Researcher: What is the target?

Modeller: It is YceD, the large ribosomal RNA subunit accumulation protein, from Burkholderiales, though the sequence may cover just one domain. Every structure and binding outcome we discuss is a computed prediction, with no measurement behind it.

Researcher: Here is the target sequence: MPPRALTLFDFARSGGELHGRVSLPELHRLSELLSSTQGPPVQWALQGFQRERIGMRPQAMVTLQVRGALPLICQRCLQAMQYAVDETVDFRLVAEEPELTQAEIEAEDEALPAVHPVDVLTLIEDQLILALPIVPMHDVCPQRDAPEPTPSRTDEAPAEDRQHPFANLRDLLGDAKKKR

And here is the starting design, a 66-residue minibinder with three helices: GDEIIEEIKEVLKSFISDDDLAAMLEWMREEVLEAQKKDPEAAEELKKILKKFLRDFLIFRRFRKQ

The predicted pose of the binder on its target:
Amino acid sequence: MPPRALTLFDFARSGGELHGRVSLPELHRLSELLSSTQGPPVQWALQGFQRERIGMRPQAMVTLQVRGALPLICQRCLQAMQYAVDETVDFRLVAEEPELTQAEIEAEDEALPAVHPVDVLTLIEDQLILALPIVPMHDVCPQRDAPEPTPSRTDEAPAEDRQHPFANLRDLLGDAKKKR
Amino acid sequence: GDEIIEEIKEVLKSFISDDDLAAMLEWMREEVLEAQKKDPEAAEELKKILKKFLRDFLIFRRFRKQ
């Protein structure tokens, strides 16, 4: 079982290493998003370290690895699929949440507030939920492609203005200089 | 640019707890599917932005309430 109250700054300072497995039923939030709770356990690993910085104290770091196979439903063919997860995330340990700026959006590591002990099970589950595709689909469906979409009556949204707020997504991205 | 971030923030006001997670993910799926019909490249950018907000919802909100 992943530790439920780990002091990550100390873990990083000591160069700690932990690993293990967690079954899908133990992941309560994730299980509500899956098509089934049957499947192999998720493998996880956590490594603490410090990254040197020029003229500053070292940056406390933790790397989390998660590996698993998650049962989902393909949105193209509506058949069961297994979604492979093999994610590595580098956490930069911080005292306070940074602002969600464009620079933070593009950062290769993730800020993680770690002043208080962290529930590593919850952290593992967060990364699995984040790894889920927003629209699950097979690379190649095991049967013929889903039928071609027919014209629909979607133009009669029940809608308040917010039903599809991103319908003009290109404009919202700032008409921006589509380069492709 | 910043306009899409503000639109996402406005919608996310309605998702306030872990019980809202499934509804939030469904909303994201529906918006990406609709965007894919019109502009697949822009839909890929939307996915990236939505993932950052999902991370905020899962990780950072937990620490603001302590």

Where does it sit?

Modeller: Across a broad site. Its first helix lies against the target's Phe166, Leu172 and Leu173, and its second reaches the target's Leu33, Ile134 and Val135. The third runs past the target's Leu130 toward the acidic Glu97, Glu110 and Asp126.

Researcher: Take that design as the reference. What happens with Ile59→Arg and Phe60→Glu in the binder's third helix?

Modeller: This mutant is predicted to bind more tightly and becomes the reference. Ile59 lay against the target's Asp126, whereas Arg59, in a shifted pose, forms salt bridges with the target's Glu97, Glu104 and Glu110. Glu60 gives up the phenylalanine's packing on the target's Glu97, Ala111 and Pro113. A positive charge among acids is the likely benefit, though the replacements are not separated.

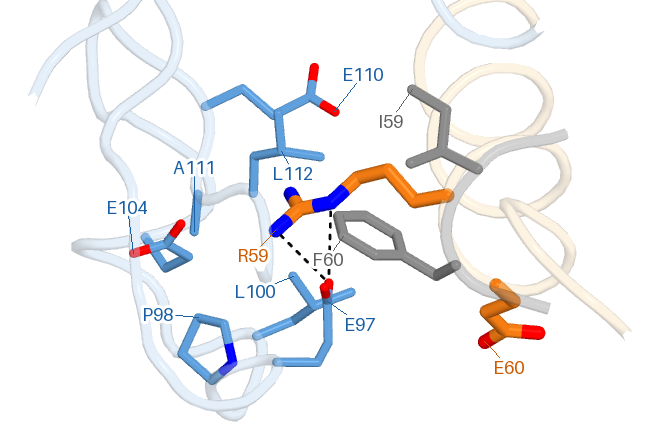
Ile59→Arg and Phe60→Glu near the target's Glu97, Glu104 and Glu110, with old side chains gray, new ones orange and target residues blue. These views use one predicted model apiece and draw its polar contacts as dashes; the discussion ignores those that don't recur across predictions.

Researcher: And Arg29→Val with Glu30→Arg, in the second helix?

Modeller: Predicted binding is much weaker. The binder's Arg29 lay along the target's Gln75, Ile134 and Val135, but valine reaches only Ile134, and the pose moves. Position 30 has no lasting contact either way. Losing the long side chain at 29 may be the cost.

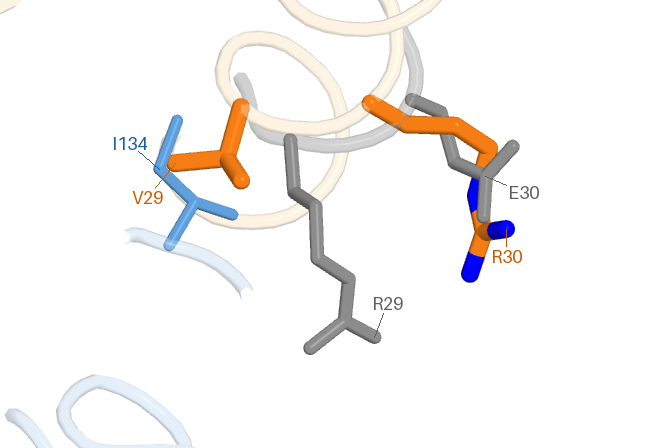
Arg29→Val and Glu30→Arg, with the target's Ile134.

Researcher: What about Val11→Asp in the first helix, with Arg59→His?

Modeller: The pair is predicted to bind more weakly. Neither residue at 11 holds a target contact. His59 rests on the target's Ala111 and loses arginine's salt bridges, as might be expected of a shorter, mostly uncharged side chain.

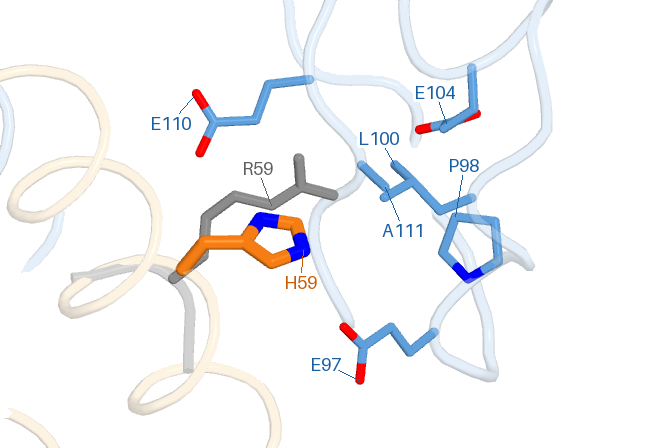
Arg59→His, with the target's Glu97, Glu104, Glu110 and Ala111.

Researcher: Suppose we combine Arg29→Ile and Arg59→Gln.

Modeller: That mutant is predicted to bind far more weakly. Of its former partners, binder position 29 keeps only the target's Gln75. Gln59 offers a hydrogen bond to the target's Glu110 in place of the salt bridges. Both reach at 29 and charge at 59 are reduced, so either could be responsible.

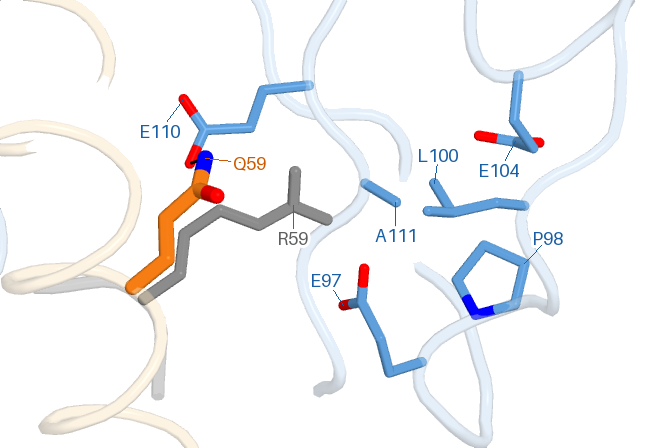
Arg59→Gln, with the target's Glu97, Glu104 and Glu110.

Researcher: How does Leu33→Met in the second helix fare with Phe63→Lys in the third?

Modeller: Predicted binding is about the same, and the reference stays. Met33 keeps leucine's contact with the target's Val135 and adds Gln75. Lys63 loses the ring's packing on the target's Leu112 and Val118. That packing may be dispensable, or the two effects may cancel.

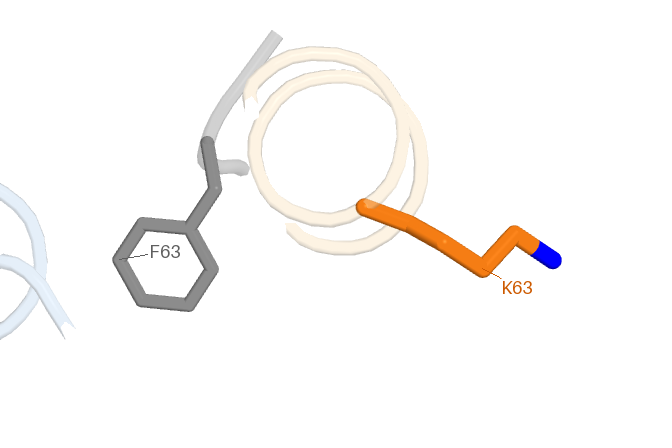
Phe63→Lys, with no target residue near enough to be drawn.

Researcher: And Leu33→Val with Leu50→Ile, the latter in the third helix?

Modeller: These are predicted to weaken binding. Position 33 still touches the target's Val135, and 50 its Ile134, so the direct contacts explain little. Elsewhere, the binder's Arg29 loses Ile134. Both new residues branch near the backbone, which may suit a helix less well than leucine does.

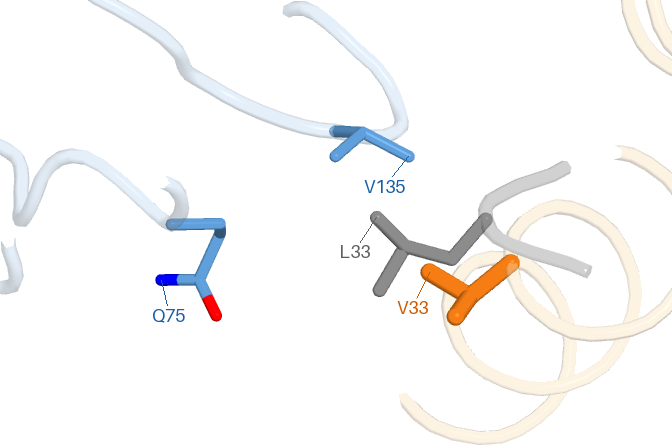
Leu33→Val, with the target's Gln75 and Val135.

Researcher: What comes of Ile4→Ala in the first helix and Leu58→Val in the third?

Modeller: The design is predicted to bind more weakly. Ala4 keeps the target's Leu172 and Leu173 but loses Leu169, while Val58 keeps the target's Asp126 and Leu130 but loses Ile129. The smaller side chains plausibly bury less of this hydrophobic surface.

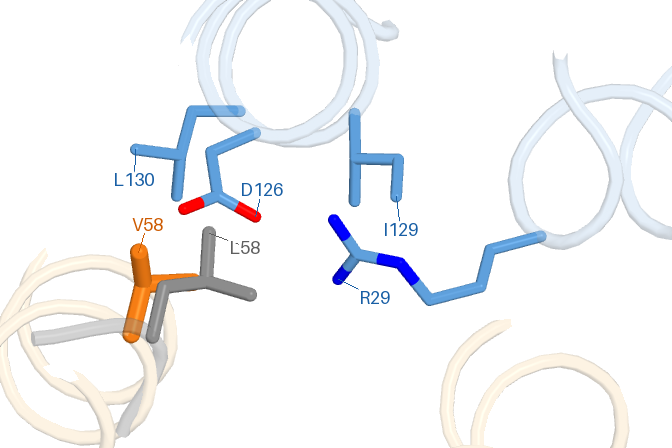
Leu58→Val, with the target's Asp126, Ile129 and Leu130.

Researcher: Now Ala22→Pro in the second helix, with Ile49→Ala in the third?

Modeller: Tighter binding is predicted, and this becomes the reference, keeping Arg59 and Glu60. Ala22 only grazed the target's Leu33, and Pro22 sits against it. Ile49 had no stable contact, yet Ala49 meets the target's Leu169 and Arg170. The pose shifts, and the binder's Asp18 gains a salt bridge with the target's Arg29. A small residue at 49 may let the target's helix approach, but the credit cannot be divided.

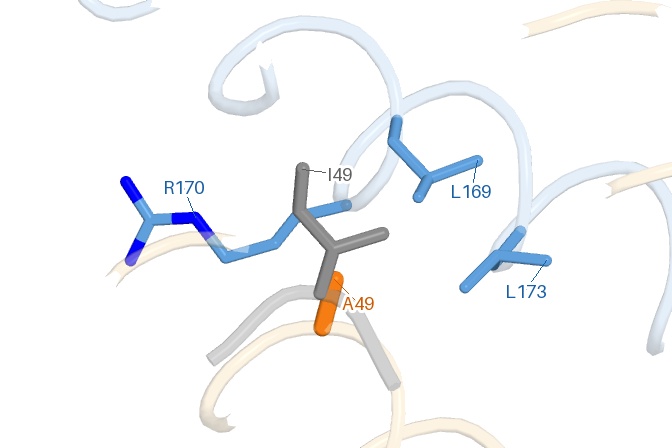
Ile49→Ala, with the target's Leu169, Arg170 and Leu173.

Researcher: What do Ile5→Leu, in the first helix, and Leu50→Gln do?

Modeller: Together they are predicted to bind more weakly. Position 5 loses its faint contacts with the target's Pro165, Leu169 and Leu172, although Gln50 touches the target's Ile134 more than leucine did. As the pose shifts, the binder's Ala42, Leu46 and Ala49 lose the target's Pro165, Phe166 and Leu169, respectively. That may be the real cost.

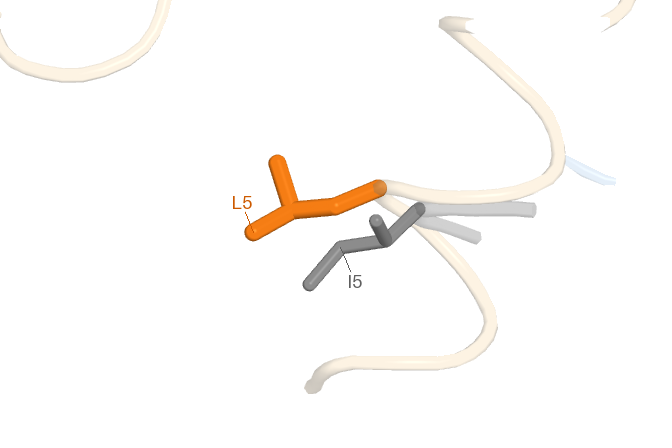
Ile5→Leu, with no target residue close enough to show.

Researcher: And Ile4→Val with Leu33→Met?

Modeller: Essentially no change in binding is predicted, so neither is kept. Val4 loses isoleucine's contact with the target's Phe166, and Met33 again adds the target's Gln75 to Val135. Modest changes between hydrophobic residues seem tolerated at these positions.

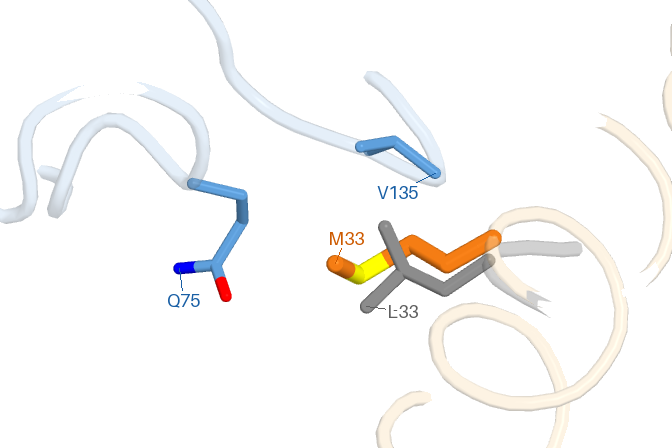
Leu33→Met, with the target's Gln75 and Val135.

Researcher: How about Val11→Leu with Glu26→Arg, the latter in the second helix?

Modeller: The prediction is weaker binding. Neither position has a persistent target contact before or after, so the cause is unclear. The pose does move, and the binder's Ala42, Leu46 and Ala49 again lose their contacts along the target's Pro165, Phe166 and Leu169.

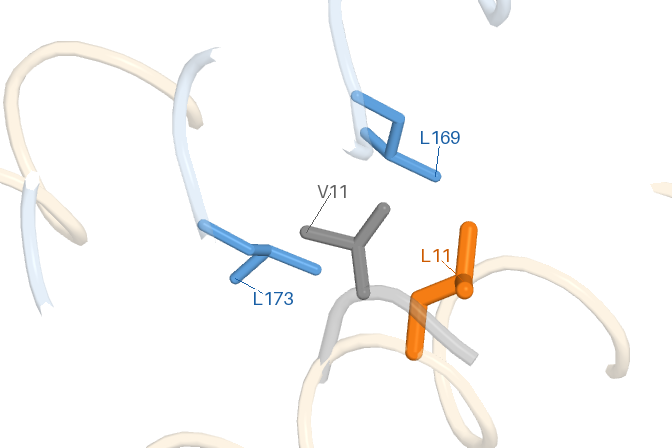
Val11→Leu, with the target's Leu169 and Leu173.

Researcher: Glu41→Trp and Arg62→Asn, both in the third helix?

Modeller: This mutant is predicted to bind more weakly. Glu41 formed a salt bridge with the target's Arg162, and tryptophan finds no partner. Arg62 paired with the target's Glu110 and Asp126 and lay on Pro113, whereas asparagine only hydrogen-bonds to Asp126. Both replacements remove complementary charges, which probably explains the loss.

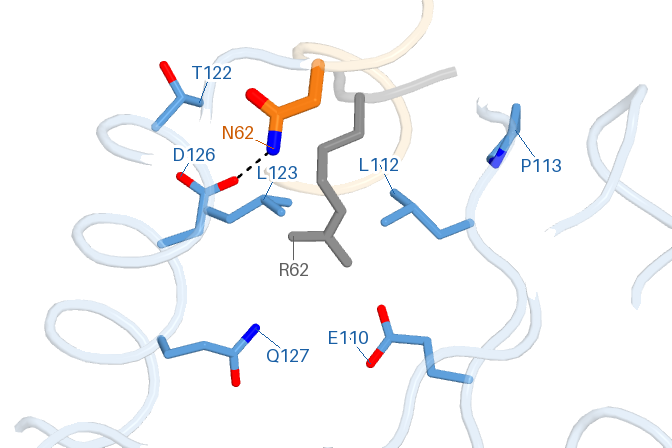
Arg62→Asn, with the target's Glu110, Pro113 and Asp126.

Researcher: What of Leu21→Phe in the second helix and Arg61→Tyr in the third?

Modeller: They are predicted to bind much more weakly. Phe21 presses on the target's Leu33, which leucine only brushed, and Tyr61 grazes the target's Arg29, where arginine had no regular contact. But the pose shifts, and the binder's Asp18 loses its salt bridge and Ala49 its contact with the target's Leu169. The rings may be too bulky for the reference pose.

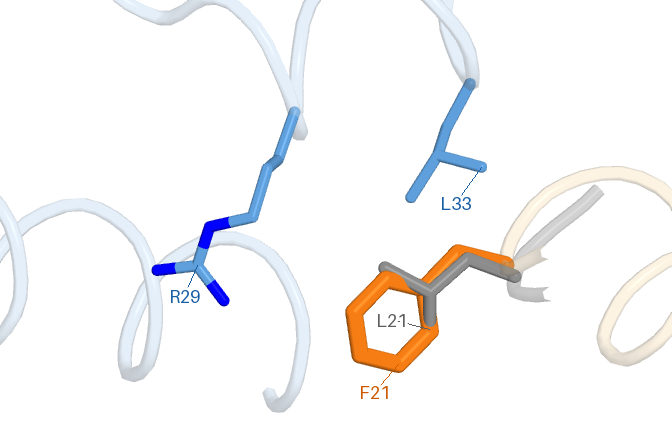
Leu21→Phe, with the target's Arg29 and Leu33.

Researcher: And Leu58→Arg with Gln66→Leu, at the binder's tail?

Modeller: Far weaker binding is predicted, in a different pose. Leu58 lay on the target's Asp126; Arg58 also touches Leu130 and forms a salt bridge with Glu110. Gln66 rested on the target's Pro113 and His116 and hydrogen-bonded to the backbone of Val115 and His116. Leucine's side chain cannot make such bonds, and it loses contact. The new salt bridge apparently cannot offset the disruption, whichever replacement causes it.

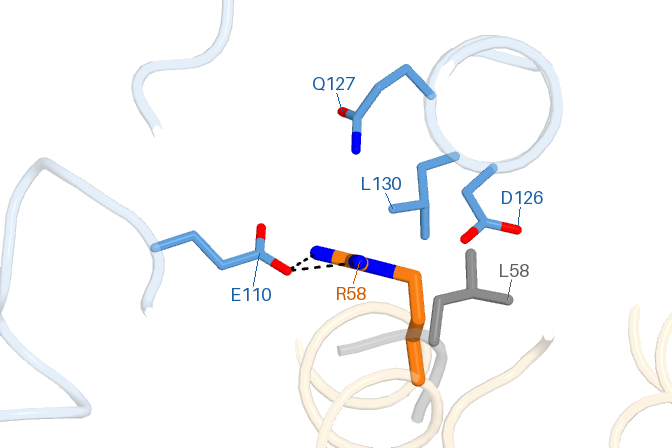
Leu58→Arg, with the target's Glu110, Asp126 and Leu130.

Researcher: What happens with Arg59→Lys and Phe63→Arg?

Modeller: Binding is predicted to stay about level, and the reference stands. In the reference, Arg59 pairs with the target's Glu104 but lies near its like-charged Lys177. Lys59 pairs with the target's Glu97 instead. Arg63 loses the ring's broad contact, including the target's Val94, Pro98 and Pro113. Considered alongside the histidine and glutamine mutants, this suggests that positive charge is what counts at 59.

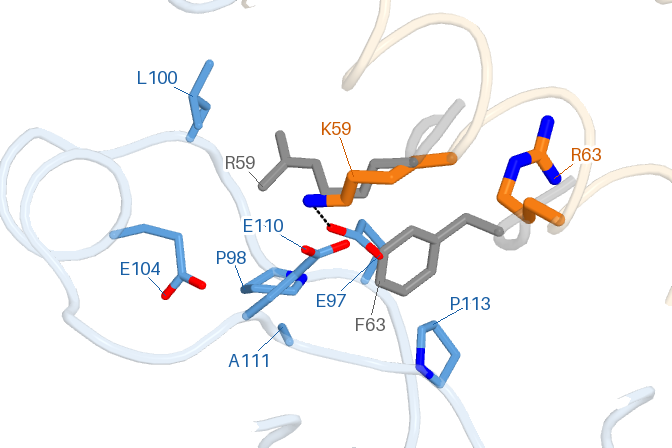
Arg59→Lys and Phe63→Arg, with the target's Glu97, Pro98, Glu104 and Pro113.

Researcher: And Leu12→Gln in the first helix, with Ala49→Arg?

Modeller: This design is predicted to bind more weakly. Leu12 touched the target's Leu173, and Ala49 its Leu169 and Arg170; neither new residue keeps a contact, and the pose shifts. Glutamine is a poor match for a leucine surface, and a long, positive side chain at 49 may fit badly beside the target's Arg170.

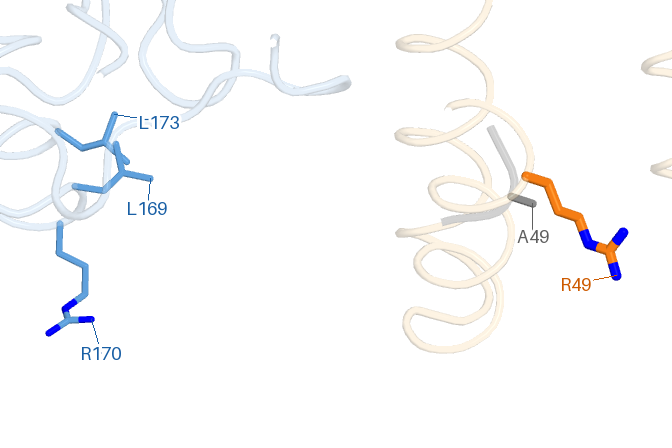
Ala49→Arg, with the target's Leu169, Arg170 and Leu173.

Researcher: What about Ala42→Leu, in the third helix, with Phe63→Arg?

Modeller: Predicted binding hardly changes, so these are not carried forward. Leu42 keeps the target's Phe166 but loses Pro165, which the binder's Glu7 and Ile8 pick up in a shifted pose. Arg63 retains only the target's Glu97. Once more, the ring at 63 seems less important than its contacts suggest.

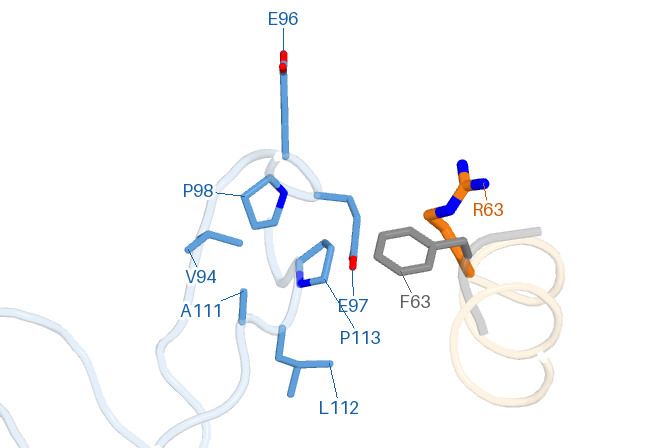
Phe63→Arg, with the target's Val94, Glu97, Pro98 and Pro113.

Researcher: Which design is best overall?

Modeller: The one carrying Ala22→Pro, Ile49→Ala, Ile59→Arg and Phe60→Glu. It is predicted to bind more tightly than the start, with a confidently modelled interface. Its sequence is: GDEIIEEIKEVLKSFISDDDLPAMLEWMREEVLEAQKKDPEAAEELKKALKKFLRDFLRERRFRKQ

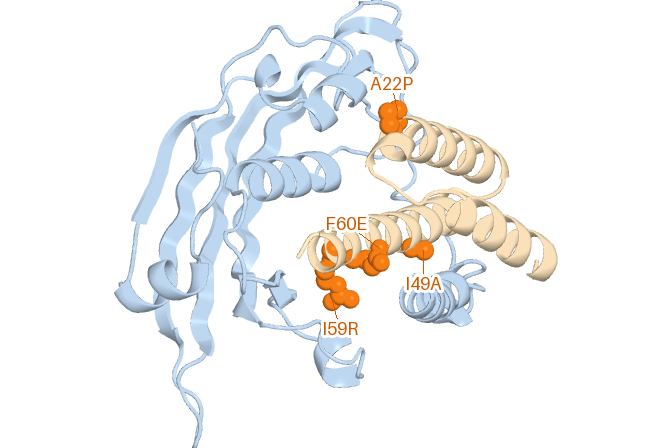
The whole final complex, with the target pale blue, the binder pale orange and side chains that differ from the start as orange spheres.

Researcher: So what does this target want from a binder?

Modeller: The replacements all come in pairs, so preferences at single positions are inferences. The predictions favor positive charge at binder positions 59 and 62, facing the target's Glu97, Glu104, Glu110 and Asp126, with arginine or lysine serving at 59. They also favor the binder's Asp18 and Glu41 opposite the target's Arg29 and Arg162.

Along the target's Phe166, Leu169 and Leu173, they favor hydrophobic residues at binder positions 4, 8, 12 and 46, with a small alanine at 49. Around the target's Ile134 and Val135, they favor a long arginine at 29, leucine or methionine at 33, and leucine at 50. The binder's Pro22 against the target's Leu33, its Leu58 beside the target's Asp126, and its hydrogen-bonding Gln66 also look worth keeping, while position 63 appears tolerant.

They disfavor shortening the side chain at binder position 29, neutralizing 59 or 62, charging 49 or 58, and placing rings at 21 and 61 together. A new contact seems to offer little when it comes with a pose that gives up the existing ones.